Engineer: The binder covers a mostly helical patch, with adjoining loops, on the RIX1 N-terminal domain-containing pre-rRNA-processing protein of Mesangiospermae.

The target sequence is MEICSGCLGTTVALTSLKQYGVTFEECSNARFLVSYSTWFSNLLPQIQQPSESQLVKVTTCASLSNMLTRLSGILIVKKDGVSLAGKLIQPILNLLNEDGSESVREGAVVLLCTLMNLFPSSVHRHYDSVKAAIVSKIMSGKCNSNLSKVIAFFICLY

The starting minibinder is MRRFRGSRRERRRNDREIERSVRRRELTRGETEQLAEYYRERAEEEDDPEAERYAEEIEEILRR

Backbone model:
Amino acid sequence: MEICSGCLGTTVALTSLKQYGVTFEECSNARFLVSYSTWFSNLLPQIQQPSESQLVKVTTCASLSNMLTRLSGILIVKKDGVSLAGKLIQPILNLLNEDGSESVREGAVVLLCTLMNLFPSSVHRHYDSVKAAIVSKIMSGKCNSNLSKVIAFFICLY
Amino acid sequence: MRRFRGSRRERRRNDREIERSVRRRELTRGETEQLAEYYRERAEEEDDPEAERYAEEIEEILRR
């Protein structure tokens, strides 16, 4: 049964994502600093794979947003922020373009806004790509709450 | 909306918490080495003498 097969893979992924969420919020600053790179490496593929479930993509976006927020509050090194932004921009834009799930697009909008807020100069290096994605959505006439948030945030920052 | 950076006060608090974790031996030797490397990198990238001091303190603990 399709539901059973999808449920097994999704359940394992969600259990792992919940563990990362608890770890991000409850671990010491020292533990977070030595671990976040590994956690990022494990989470990033969850939003890069087109076949990944909608629920895993949404949950992963939230986990990454939480991790970035804590990282910026503890330790902001420009070099690391540039590296993280460079790895996240295209996957985020791909998620914004996915059909079939407003929830995934909403998660991607929140993550993009988080990245823009925390690492604006790093995101600015990808200005053309972000602008092109926003303009493409406007020109297609697909207006929704996700796109409105991205447009407002983008205008506010850039 | 958080547009800029954490406060200097918040960063100092976080650095002191990290130093305490190292002194309490809450981390492995390898993890402690990662923290020393972090502070060395921060000192170089940001010209931050406080980060250099933390790096030196952690490195001294590693030599014991």

Analyst: That surface combines hydrophobic A30, L33, V34 and I74 through V77 with polar S28 and N29 and basic R31, K78 and K79. All structures and outcomes here are computed, not measured, and may be mistaken.

Engineer: The first trial substitutes S21E and L35I in the binder. S21 grazes target S28 and A30, and L35 rests against L33 and V34. Which sequence binds more strongly?

Analyst: The variant is predicted to, and becomes the parent sequence. E21 hydrogen-bonds to S28 and meets A30, while I35 adds A30 to its contacts. Longer reach or better hydrophobic fit could be responsible.

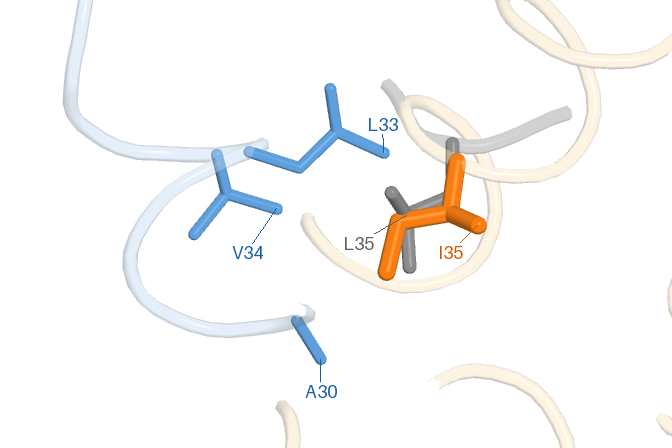
L35I beside target A30, L33 and V34, with the old side chain gray, the new orange and the target blue. Dashes in these pictures mark polar contacts in a single prediction; some don't hold up in repeat predictions, and the text doesn't count them.

Engineer: Binder E17 hydrogen-bonds to target N29, and E31 forms a salt bridge with R31 and touches V34. Should we anticipate weaker binding from E17Y with E31R?

Analyst: Yes, far weaker, with no reliable placement predicted. Setting arginine opposite arginine probably turns attraction into repulsion, though E17Y may also contribute.

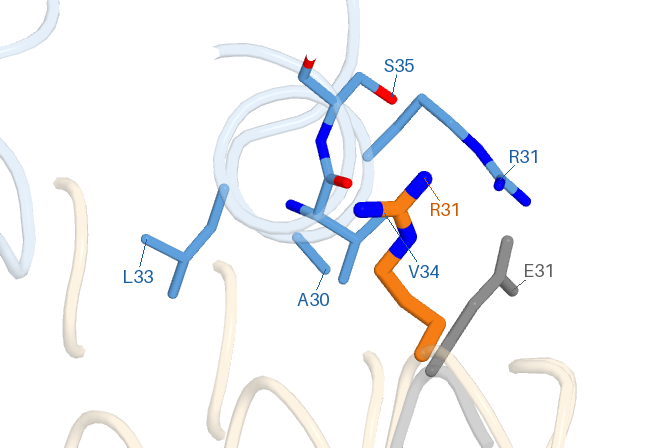
E31R overlaid on the parent pose near target A30, R31 and V34.

Engineer: Would I18T, E21M and R42L loosen the hold? I18 touches target N29 and A30, E21 bonds to S28, and R42 touches V77.

Analyst: The predicted hold loosens greatly, leaving the pose uncertain. Threonine offers less hydrophobic surface, and methionine is a poor partner for serine's hydroxyl; either might matter.

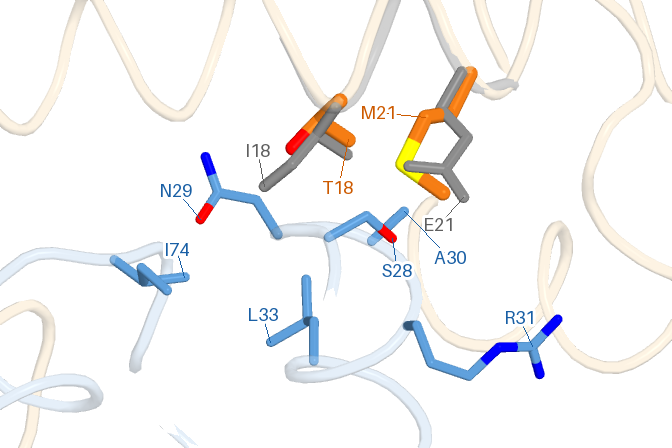
I18T and E21M overlaid on the parent pose near target S28, N29 and A30.

Engineer: How do N14H and E21F affect the bound state? N14 bonds to target N29 and touches I74; E21 bonds to S28.

Analyst: It is predicted to be severely destabilised, with no dependable pose. Phenylalanine cannot keep the S28 hydrogen bond, and either ring might crowd the interface.

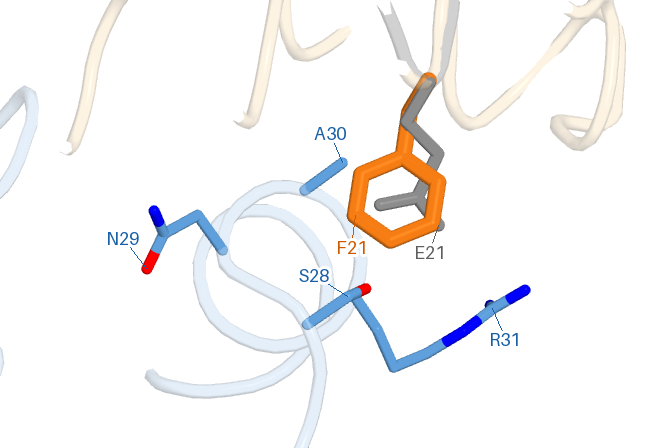
E21F overlaid on the parent pose near target S28, N29 and A30.

Engineer: Rank M1F, R11L and D15W against the parent sequence. M1 brushes target L157, R11 brushes I74 and I76, and D15 has no lasting contact.

Analyst: The variant is predicted to be stronger and becomes the parent sequence. None of the new residues contacts the target steadily, so the cause is unclear. Elsewhere, binder Y38 and R42 gain hydrogen bonds to the backbones of L33 and I76, respectively.

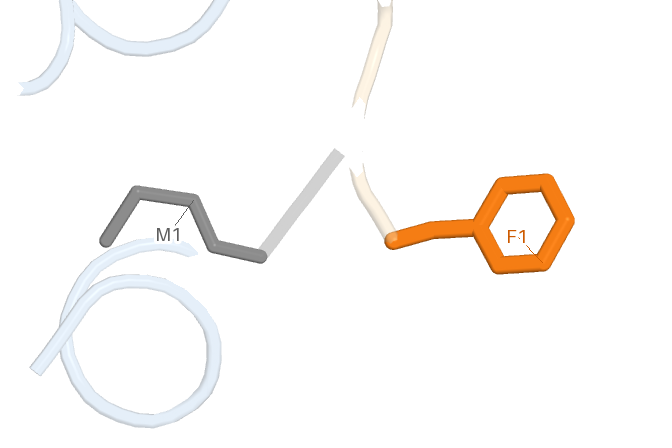
M1F, with the old binder overlaid on the new pose and no target residue close enough to draw.

Engineer: Binder N14 bonds to target N29 and the G73 backbone and touches I74, while R64 has no steady partner. Should N14I with R64Q bind less well?

Analyst: No, comparable binding is anticipated, and the parent sequence stays. I14 lies against N29 and I74, so nonpolar contact may offset the lost hydrogen bonds.

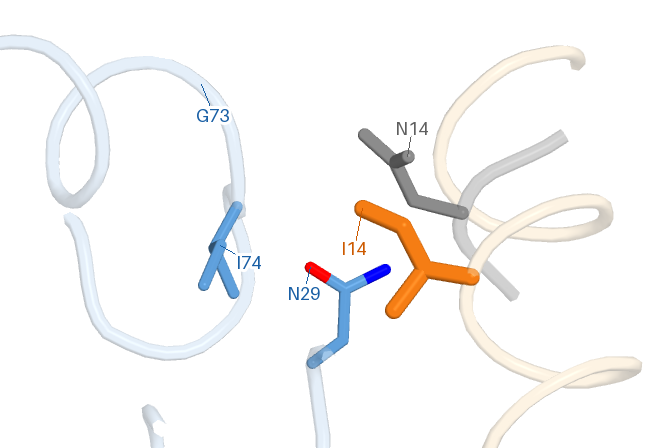
N14I beside target N29, G73 and I74.

Engineer: Would I18H and E31W loosen the hold? I18 touches target A30, and E31 pairs with R31.

Analyst: Yes, sharply in the prediction, which finds no convincing pose. Tryptophan cannot form the salt bridge, and polar histidine may suit A30 poorly.

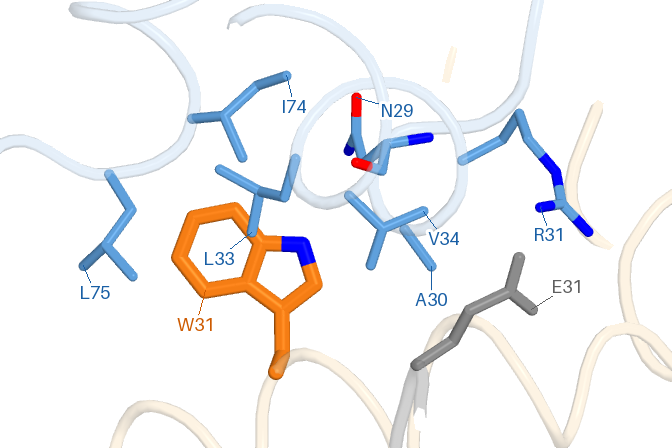
E31W overlaid on the parent pose near target R31, L33 and V34.

Engineer: Binder E26 skims target R31, and R42 bonds to the I76 backbone. What do E26W and R42M do to the bound state?

Analyst: They are predicted to destabilise it. W26 still only skims R31, while M42 meets L75 and I76. That contact may not repay the backbone hydrogen bonds lost by both R42 and Y38.

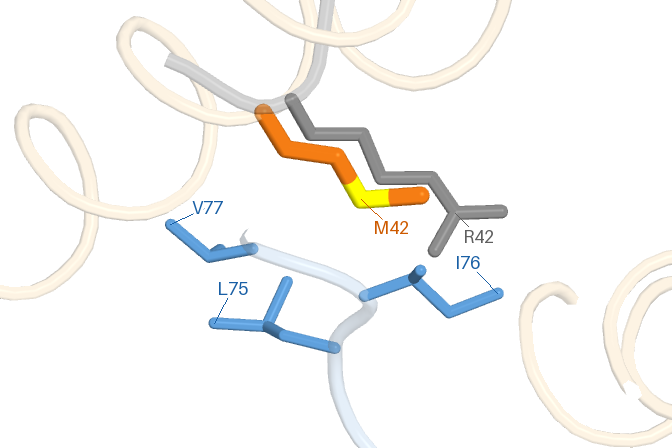
R42M beside target L75, I76 and V77.

Engineer: How do Q34M and E37Q rank? Binder Q34 touches target V34, and E37 has no steady partner.

Analyst: The predictions look equivalent, so the parent sequence stays. M34 keeps the V34 contact and Q37 gains none, suggesting tolerant positions.

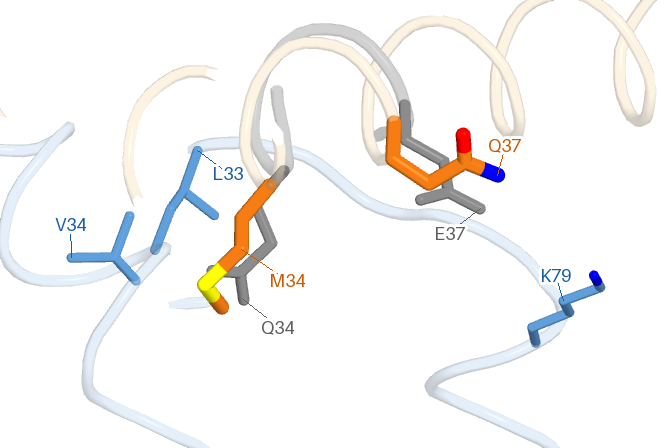
Q34M and E37Q near target L33, V34 and K79.

Engineer: Should we anticipate weaker binding from I18L, E21F and E45W? I18 touches target A30, E21 bonds to S28, and E45 grazes K79.

Analyst: Yes, much weaker, and no pose is predicted with confidence. Losing the S28 bond is again a suspect, though no substitution is isolated.

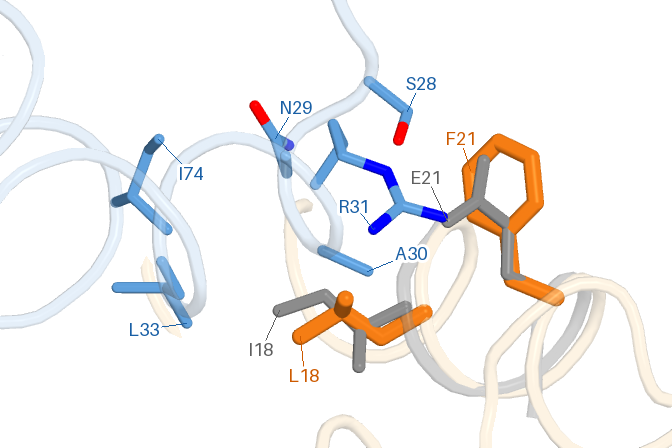
I18L and E21F overlaid on the parent pose near target S28, N29 and A30.

Engineer: Would N14Q, E17D and E31F loosen the hold? N14 and E17 both bond to target N29, and E31 pairs with R31.

Analyst: The modelled hold loosens drastically, and placement becomes unreliable. The salt bridge is impossible, and altered side-chain lengths may misalign the bonds to N29.

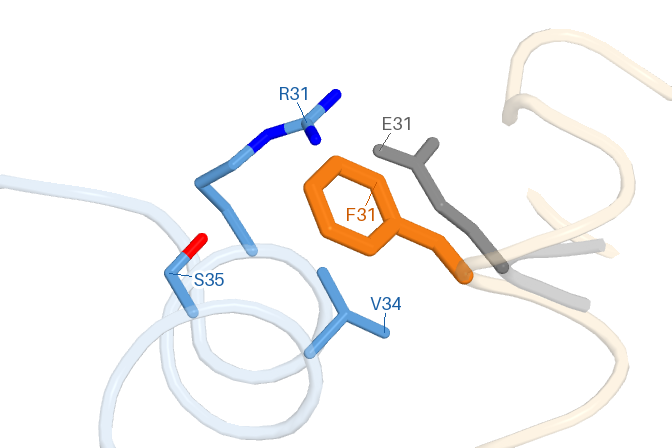
E31F overlaid on the parent pose near target R31, V34 and S35.

Engineer: Binder E26 skims target R31, and E41 touches V77. How do E26G and E41G affect the bound state?

Analyst: It is predicted to be heavily destabilised, without a trustworthy pose. Those modest contacts hardly explain it. Glycine may weaken the second helix or free the loop, and removing acids may reduce attraction to this basic surface.

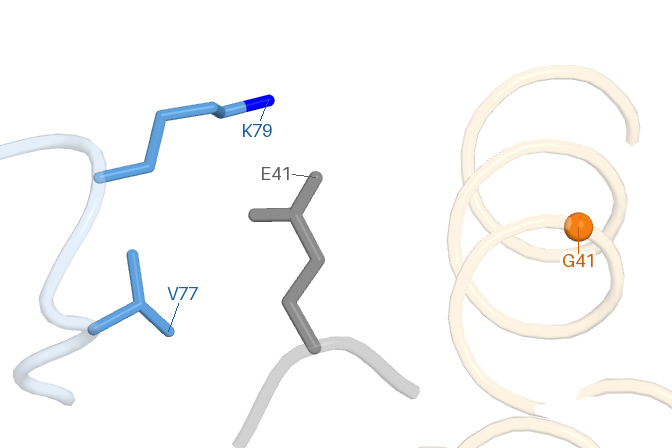
E41G overlaid on the parent pose near target V77 and K79.

Engineer: Rank N14I with R42F. Binder N14 bonds to target N29 and the G73 backbone, and R42 to the I76 backbone.

Analyst: The variant is predicted to be stronger and becomes the parent sequence. The pose shifts: I14 meets N29 and I74, F42 lies against L75, I76 and K78, and binder I18 reaches L33. Since N14I made little difference alongside R64Q, the broad aromatic face of F42 probably drives the gain.

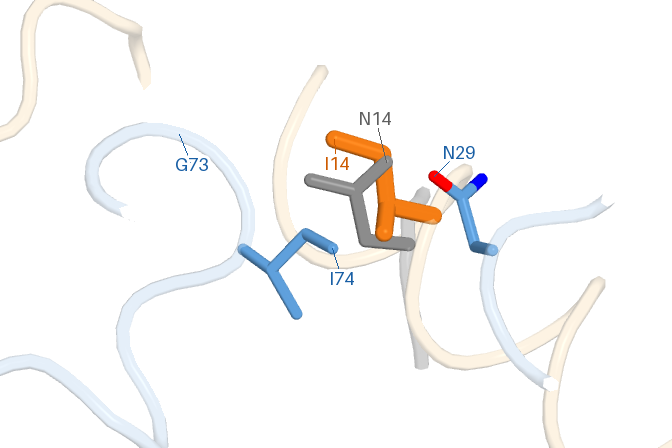
N14I beside target N29, G73 and I74.

Engineer: Should E17A, E31Y and Y38H bind less well? E17 bonds to target N29, E31 pairs with R31, and Y38 touches L33, Y36, I76 and V77.

Analyst: Yes, far weaker binding is anticipated, with the pose unresolved. Two polar links disappear, and histidine probably covers the hydrophobic patch less well.

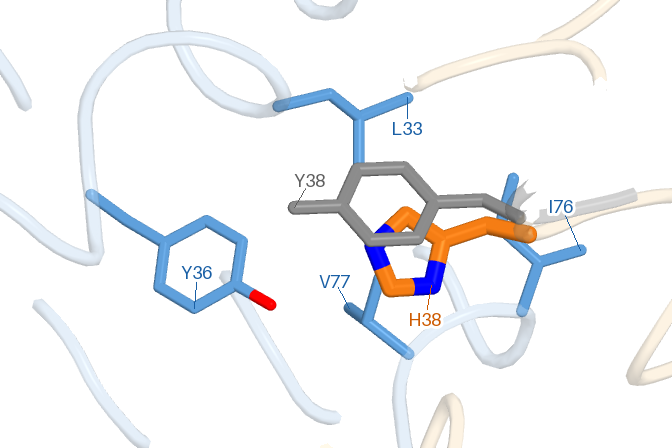
Y38H overlaid on the parent pose near target L33, Y36, I76 and V77.

Engineer: Would E17P and F42L loosen the hold? E17 bonds to target N29, and F42 spans L75, I76 and K78.

Analyst: Yes, the predicted loss is large. P17 only brushes N29, binder I14 loses its contact there, and L42 retains just I76. Proline probably disturbs the first helix, while leucine covers less surface.

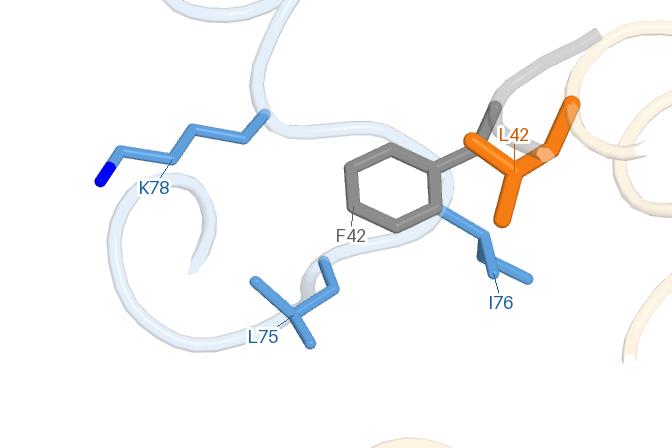
F42L beside target L75, I76 and K78.

Engineer: What do I14V, E31R and E45F do to the bound state? I14 touches target N29 and I74, while E31 and E45 form salt bridges with R31 and K79.

Analyst: They are predicted to destabilise it greatly, leaving no credible pose. Removing both acids from their basic partners is a plausible cause.

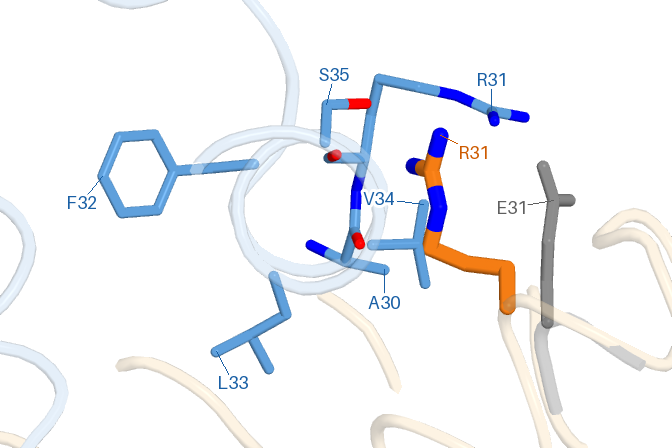
E31R overlaid on the parent pose near target A30, R31 and V34.

Engineer: How do F4W, I35F and F42I rank? F4 has no steady contact, I35 touches target A30, L33 and V34, and F42 spans L75, I76 and K78.

Analyst: The parent sequence is predicted to bind far more strongly, and the variant's placement is uncertain. F35 may be too bulky and I42 too small.

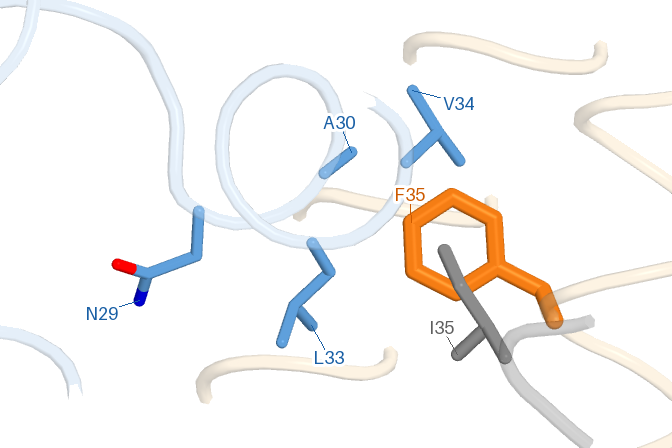
I35F overlaid on the parent pose near target A30, L33 and V34.

Engineer: Which design is best overall?

Analyst: The one carrying M1F, R11L, N14I, D15W, S21E, L35I and R42F, predicted to bind far better than the start, with a confidently modelled interface.

Its sequence is FRRFRGSRRELRRIWREIEREVRRRELTRGETEQIAEYYREFAEEEDDPEAERYAEEIEEILRR

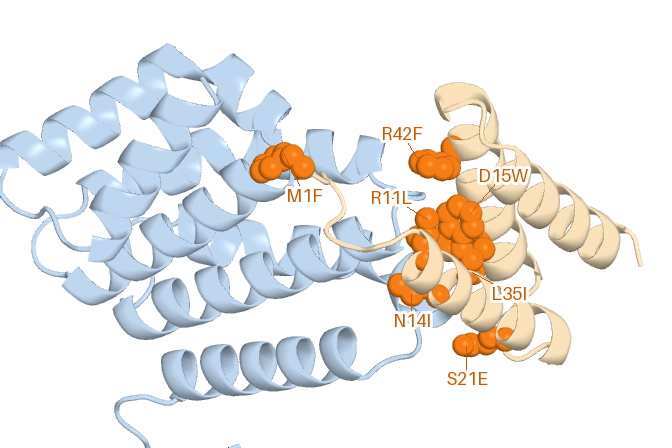
The final complex, with the target pale blue, the binder pale orange and substituted side chains as orange spheres.

Engineer: What does this target want from a binder?

Analyst: The predictions favor a hydrophobic centre: aliphatic I18 and I35 over target A30 and L33, and aromatic Y38 and F42 along the loop from L75 to K78. In the final model, binder L11, I14 and W15 also engage target I74 and its neighbours, although position 14 accepts asparagine too.

Around that centre, they favor glutamates: binder E17 and E21 hydrogen-bonding to N29 and S28, and E31, E45 and E46 pairing with R31, K79 and K78, respectively.

Every variant replacing E17, I18, E21 or E31 fares far worse in prediction, though always with accompanying substitutions. The predictions thus favor keeping those residues and avoiding positive charge opposite R31, a bulky ring at 35, smaller aliphatics in place of F42, and proline or glycine within the helices.